The target is a vertebrate Mth938 domain-containing protein, with this sequence: MASPTIASLSWGQMKVQGSTLTYKDCKVWPGGSRAWDWRETGTEHSPGVQPADVKEVAEKGVQTLVIGRGMSEALKVPPSTVEYLQKQGINVRVLQTEQAVKEYNALVAQGVRVGGVFHSTC

The starting design is a 67-residue minibinder: SPPESEEERLLRLQRLFGRLLVRMIRMMKRMGMSEERIKRIIRRFVRRYAGHIIEVDDDVFDDLYQQ

Predicted complex (target, then binder):
Amino acid sequence: MASPTIASLSWGQMKVQGSTLTYKDCKVWPGGSRAWDWRETGTEHSPGVQPADVKEVAEKGVQTLVIGRGMSEALKVPPSTVEYLQKQGINVRVLQTEQAVKEYNALVAQGVRVGGVFHSTC
Amino acid sequence: SPPESEEERLLRLQRLFGRLLVRMIRMMKRMGMSEERIKRIIRRFVRRYAGHIIEVDDDVFDDLYQQ
Repeated sequence: MASPTIASLSWGQMKVQGSTLTYKDCKVWPGGSRAWDWRETGTEHSPGVQPADVKEVAEKGVQTLVIGRGMSEALKVPPSTVEYLQKQGINVRVLQTEQAVKEYNALVAQGVRVGGVFHSTC
Repeated sequence: SPPESEEERLLRLQRLFGRLLVRMIRMMKRMGMSEERIKRIIRRFVRRYAGHIIEVDDDVFDDLYQQ
């Protein structure tokens, strides 16, 4: 299954190829996407993205996982989460969300099995 | 440097408004206002002055309020 393209990004709104939903926070992987609901894991901007937030995407067999940490980079990404992914052999890219979407879509265009978790507000 | 595209300008305005809203919320918290009152004030402000720039539904408000 190919990774879906992120079709649009604005502050607080994301659309993903193959989905009729508009997301504020989203997870994407080869063949799918869904809302990233921080209540499922107890995530807050600090200490930030937990291994549990990225586990579902990592388990889809991605080569690279892109983390969009917000438009103002307010969402922290602890070293433990990066290390968790690296131990799975996954290349990790942590970027401001506009840059994260650009890099994610470039990887999709290259045929990379890329996944991501994106925060489109602060 | 290259001129900013219309899309890039809109995103920049949205980011600036987001930061303004956080500062307003922090001020109102310091004044002792309830979360419910802050929410009403913020959503009215956005509707009146920025409804074509940024949308603030419950999930977005909660995100701003957490800051």

All structures and binding outcomes here come from a model, and none is measured.

The binder meets the target with helix 1, helix 3 and adjoining loops. Binder Q14, I54, V60 and L64 gather around the target's W11, a loop tryptophan, and Q14 also hydrogen-bonds to its backbone. On helix 1, L11 and R15 reach the target's S10, M71 and E98. Binder D59, D63, Q66 and Q67 face the target's K24, E44, H45, T121 and C122.

Mutations always change the binder. Each variant is made from, and compared with, the reference: the best design so far.

Problem: What does D59S+V60F do on helix 3?

Solution: Predicted binding is much weaker, and the starting design remains the reference. D59 rests against target K24 and V60 against target W11, but the variant has no reliable placement. Phenylalanine may crowd the tryptophan, though this pair cannot separate the mutations.

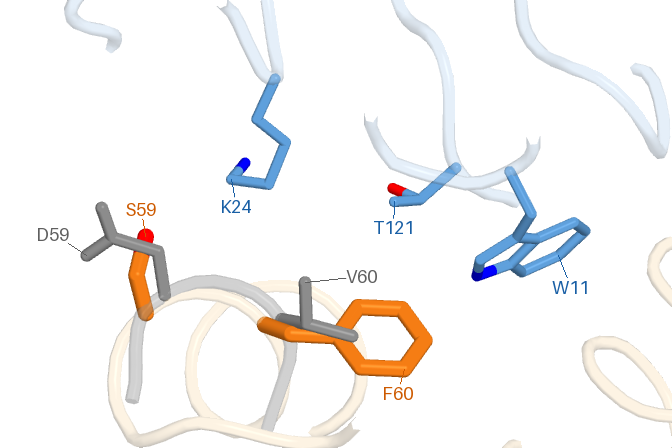
D59S+V60F near target W11, K24 and T121, with old side chains gray, new ones orange and target residues blue. Dashes in these pictures mark polar contacts in a single prediction; some don't hold up in repeat predictions, and the text doesn't count them.

Problem: How does L11I+D63Y+Q67R fare?

Solution: It ranks lower. In the reference, L11 touches target S10 and E98, D63 hydrogen-bonds to target H45 and T121, and Q67 to H45. The variant's position is uncertain; larger side chains might disrupt those polar contacts.

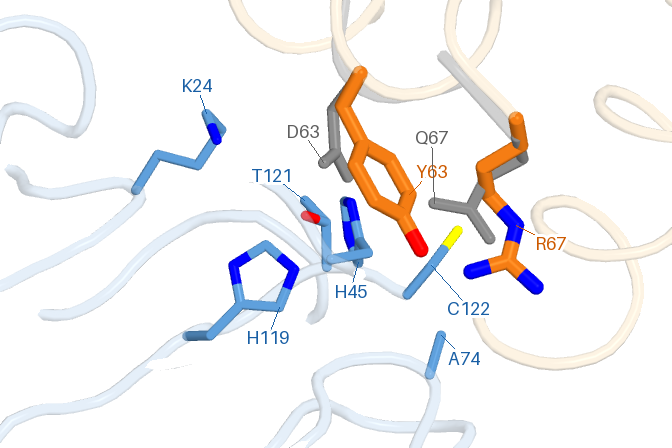
D63Y+Q67R overlaid on the reference pose, near target H45, T121 and C122.

Problem: What follows from D59W+L64F+Q66H?

Solution: The calculation disfavors it. Rings replace side chains that meet target K24, W11, and the E44/H45 loop, respectively. Added bulk is a possible cause, but no dependable pose shows where.

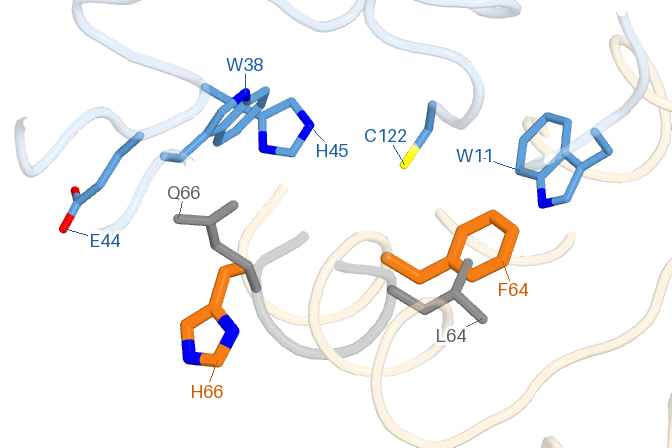
L64F+Q66H near target W11, E44 and H45.

Problem: What is the effect of Q14V on helix 1?

Solution: The modelled interaction gets weaker, with no settled pose. Valine lacks the amide with which Q14 hydrogen-bonds to the target's W11 backbone, a likely reason for the loss.

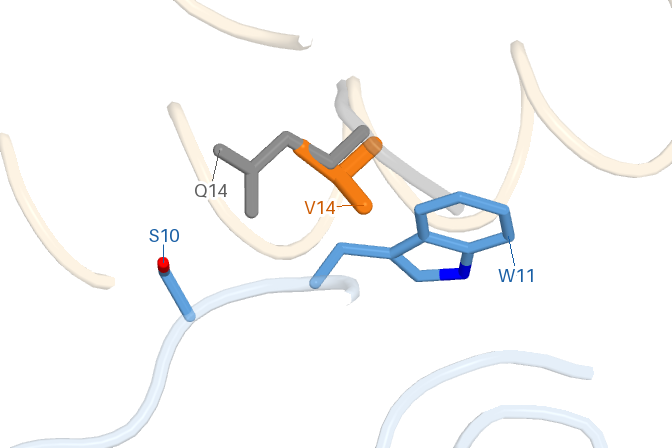
Q14V overlaid on the reference pose, beside target S10 and W11.

Problem: How does R15M+I54M compare?

Solution: Predicted binding is stronger, and this becomes the reference. M15 still contacts target M71 but gives up the salt bridge to target E98, which binder R12 now supplies. In the loop, M54 keeps contact with target W11, and binder L11 gains it. Meanwhile, binder E55 loses its hydrogen bond to target Q13, and binder E8 approaches the like-charged E98. Flexible methionine may fit the tryptophan better, but neither mutation is isolated.

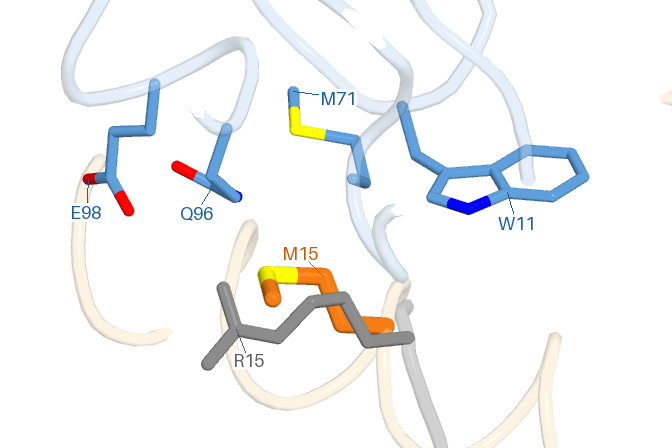
R15M near target M71, Q96 and E98.

Problem: What happens with Q14I+D63E+L64I?

Solution: It ranks far lower and cannot be placed with confidence. Isoleucine removes Q14's hydrogen-bonding group and reshapes L64's surface against target W11. Glutamate keeps D63's charge but may overreach its partners, target H45, H119 and T121.

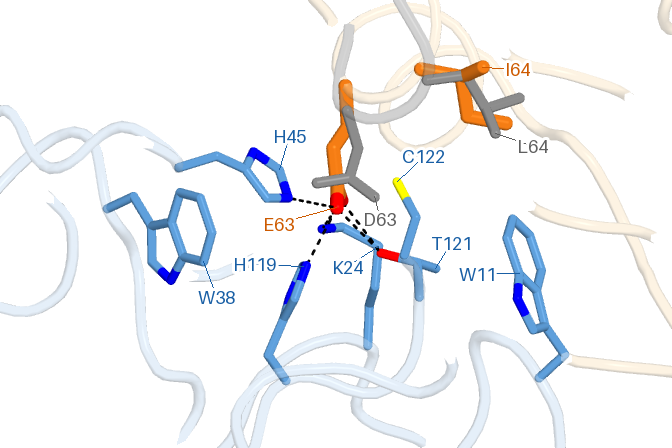
D63E+L64I near target W11, H45, H119 and T121.

Problem: What does V60D do between target W11 and K24?

Solution: The predicted effect is negative. D60 forms a salt bridge with K24, as does binder D57, but valine's packing against W11 disappears. Binder L11 also loses W11, and Q67 its packing on target H45. The charge pairs apparently cannot repay the lost nonpolar contact.

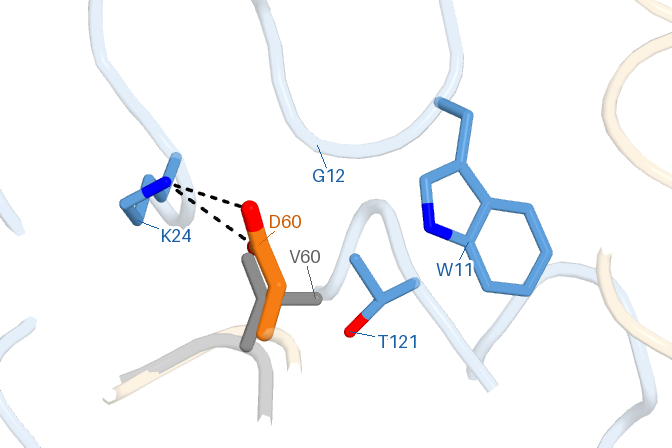
V60D near target W11 and K24.

Problem: Where does L11P+M54I rank?

Solution: Far lower, and its pose is unresolved. Reference L11 touches target S10, W11, M71 and E98, while M54 touches W11. Proline probably distorts helix 1, although the return to isoleucine may contribute.

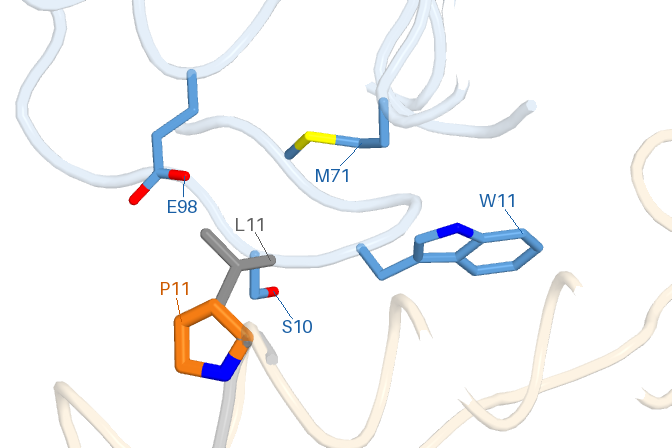
L11P overlaid on the reference pose, near target S10, W11, M71 and E98.

Problem: How does the model treat D63N+Q66K?

Solution: The variant is strongly disfavored, with no trustworthy placement. Both original residues hydrogen-bond to target H45, and D63 also to H119 and T121. Asparagine removes the charge and turns an acceptor into a donor, which could upset this network; lysine's share is unknown.

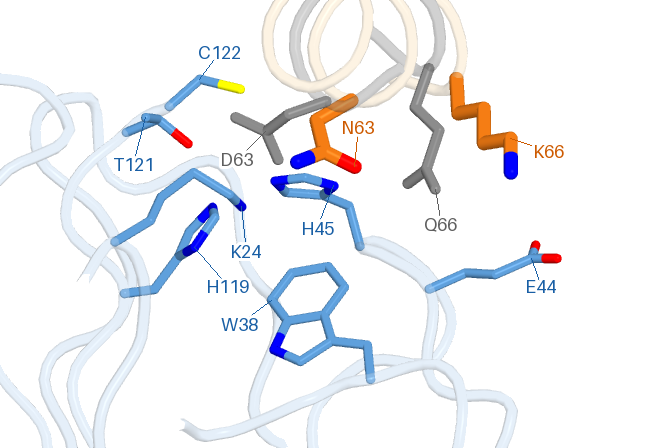
D63N+Q66K near target E44, H45, H119 and T121.

Problem: What does D59S do alone?

Solution: The calculation favors it, and it joins the reference. Aspartate only packs against target K24, whereas serine also hydrogen-bonds to it, perhaps because the short hydroxyl side chain is better positioned. This points to V60F as the trouble in the first variant, although the reference has since changed.

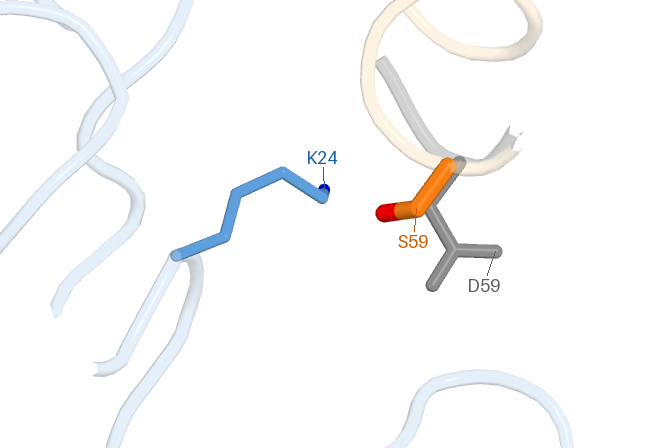
D59S beside target K24.

Problem: What comes of V60I?

Solution: Predicted binding is weaker. Isoleucine keeps the contact with target W11 and adds one with target K24, so the contacts do not explain the result. The space may simply suit valine's size.

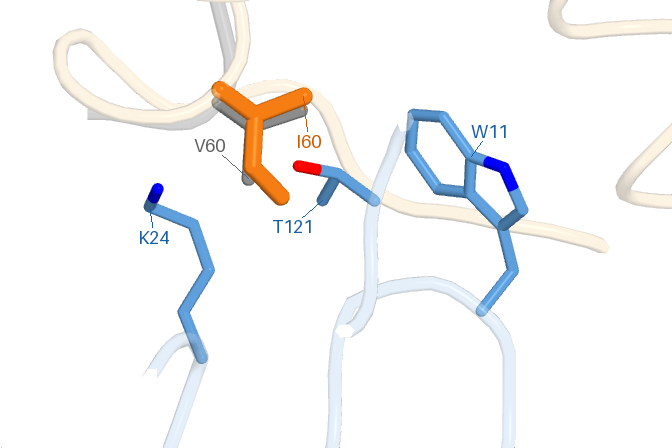
V60I near target W11, K24 and T121.

Problem: How does E8L+L11E affect helix 1?

Solution: The modelled interaction gets much weaker, and the binder's placement is unclear. E8L removes a negative charge near target E98, but L11E introduces another where leucine packs against E98, W11 and M71. Repulsion and lost packing are plausible causes.

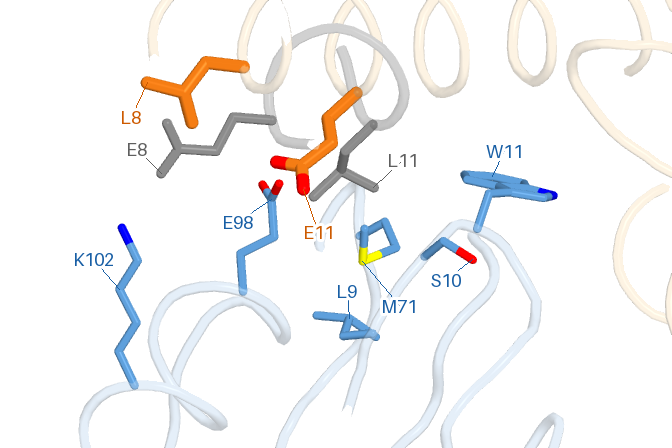
E8L+L11E near target S10, W11, M71 and E98.

Problem: What results from L11M+R12Q+G18L?

Solution: The predicted effect is strongly negative. The mutations reshape position 11, remove the charge pairing R12 with target E98, and add bulk where G18 grazes target W11. Without a credible pose, the blame cannot be divided.

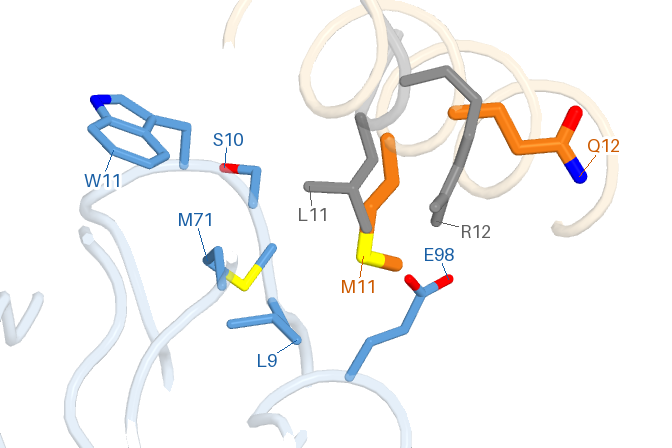
L11M+R12Q near target S10, W11, M71 and E98.

Problem: How does V60Q perform?

Solution: It ranks far lower, and the model finds no firm pose. Glutamine is longer and more polar than valine, probably a poor match for the ring of target W11.

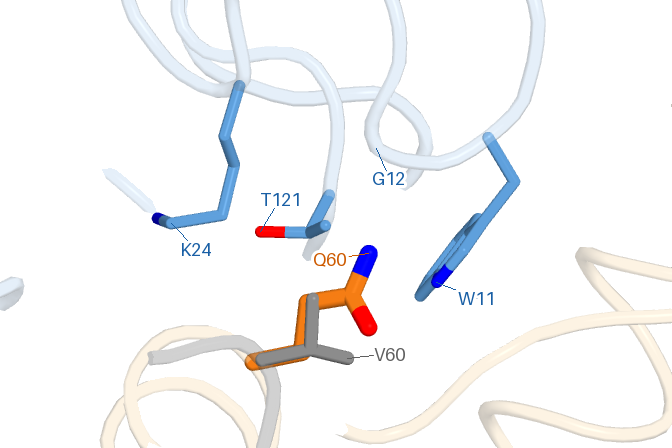
V60Q near target W11 and K24.

Problem: What is the outcome of Q14F+Q67W?

Solution: Predicted binding is much weaker, leaving the arrangement in doubt. The glutamines hydrogen-bond to the target's W11 backbone and H45, respectively, and Q67 also touches target C122. Large aromatic rings probably cannot reproduce these bonds.

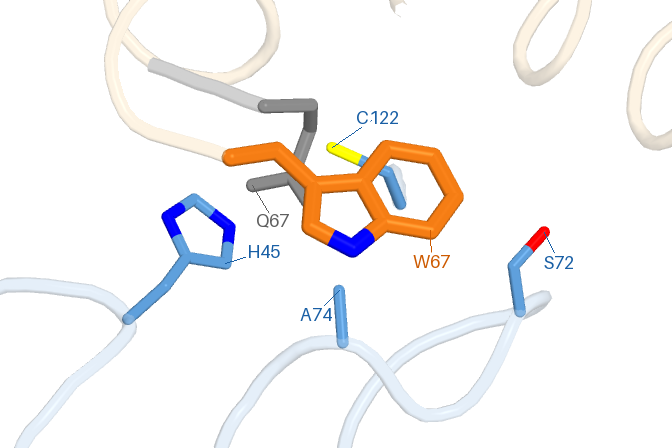
Q67W near target H45, S72, A74 and C122.

Problem: What does Q14N change?

Solution: The modelled interaction gets much weaker. Asparagine still touches target W11 but loses the backbone hydrogen bond. Binder R12's salt bridge to target E98 and Q66's bond to the target's H45 backbone also vanish. The amide is one carbon shorter, suggesting that reach matters alongside chemistry.

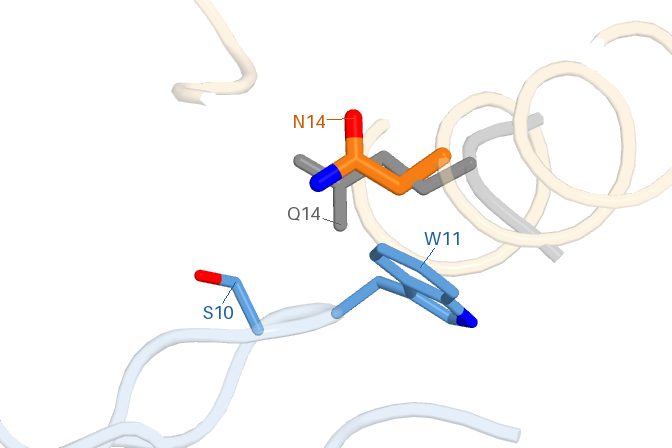
Q14N beside target S10 and W11.

Problem: How does V60E rank?

Solution: Much lower, with no convincing placement. Valine's nonpolar contact with target W11 is exchanged for a long, charged side chain, and nearby target K24 apparently cannot compensate.

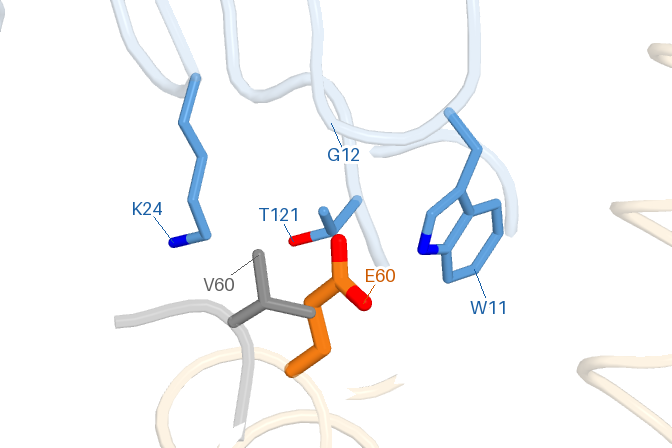
V60E near target W11 and K24.

Problem: What does Q66E do late in helix 3?

Solution: Predicted binding is about unchanged, and the reference stays. Glutamate preserves the hydrogen bonds to target H45 and packs against target E44, despite their like charges. Binder R19 gains contact with target S72, while D63 loses a salt bridge to target K24 and Q67 a hydrogen bond to H45. Gains and losses may cancel.

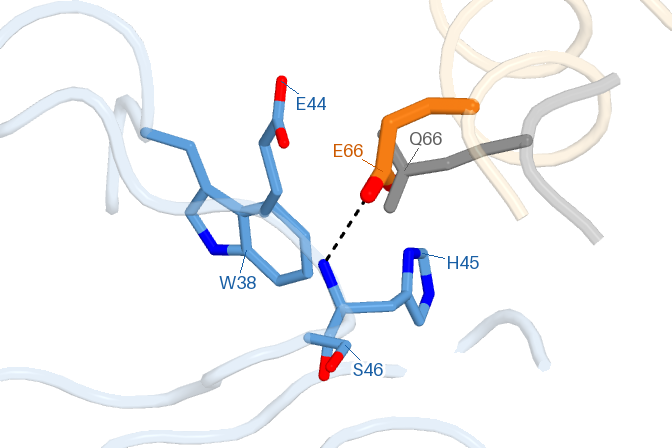
Q66E near target E44 and H45.

Problem: What is the effect of L10R+M15R+Q66R?

Solution: The calculation favors it, making it the reference. R66 trades hydrogen bonds with target H45 for a salt bridge to target E44. Restored R15 pairs with target E98 and keeps contact with M71. R10 only brushes target S10, where leucine had no steady contact. Binder L11 loses target W11 and M71, while binder E8 is no longer close to E98. Charge matching plausibly helps, but no single mutation can take the credit.

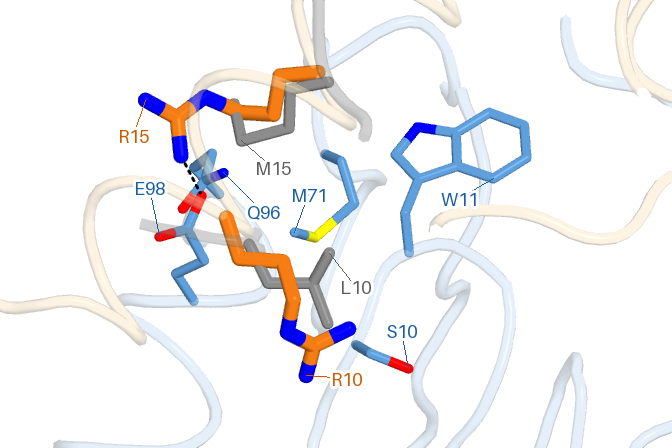
L10R+M15R near target S10, M71 and E98.

This variant is the overall best. It carries L10R+I54M+D59S+Q66R relative to the start, ranks far higher, and has a confidently predicted interface. Its sequence is: SPPESEEERRLRLQRLFGRLLVRMIRMMKRMGMSEERIKRIIRRFVRRYAGHIMEVDDSVFDDLYRQ

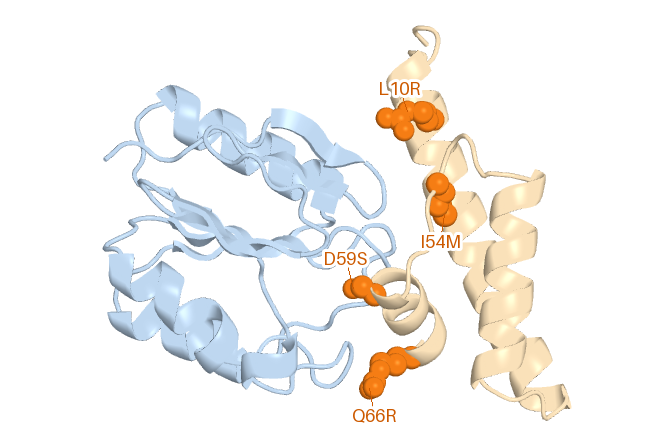
The final complex, with the target pale blue, the binder pale orange and side chains that differ from the start as orange spheres.

The predictions favor a close fit around target W11: valine at binder position 60, methionine at 54, leucine at 64, and glutamine at 14 to reach the backbone. The evidence is clearest for Q14 and V60, where every replacement tried ranks lower. Avoid shortening Q14 or removing its amide, and avoid larger or polar residues at 60.

Around this center, the calculation favors serine at 59 beside target K24. The best design also uses arginines at 15 and 66 against target E98 and E44, leucine at 11 against S10 and E98, aspartate at 63 by K24, H45 and T121, and glutamine at 67 by H45 and C122. These choices, like M54 and L64, rest mainly on combined mutations and are less certain. Be wary of proline in helix 1, added aromatic bulk, and salt bridges gained at the expense of packing on W11.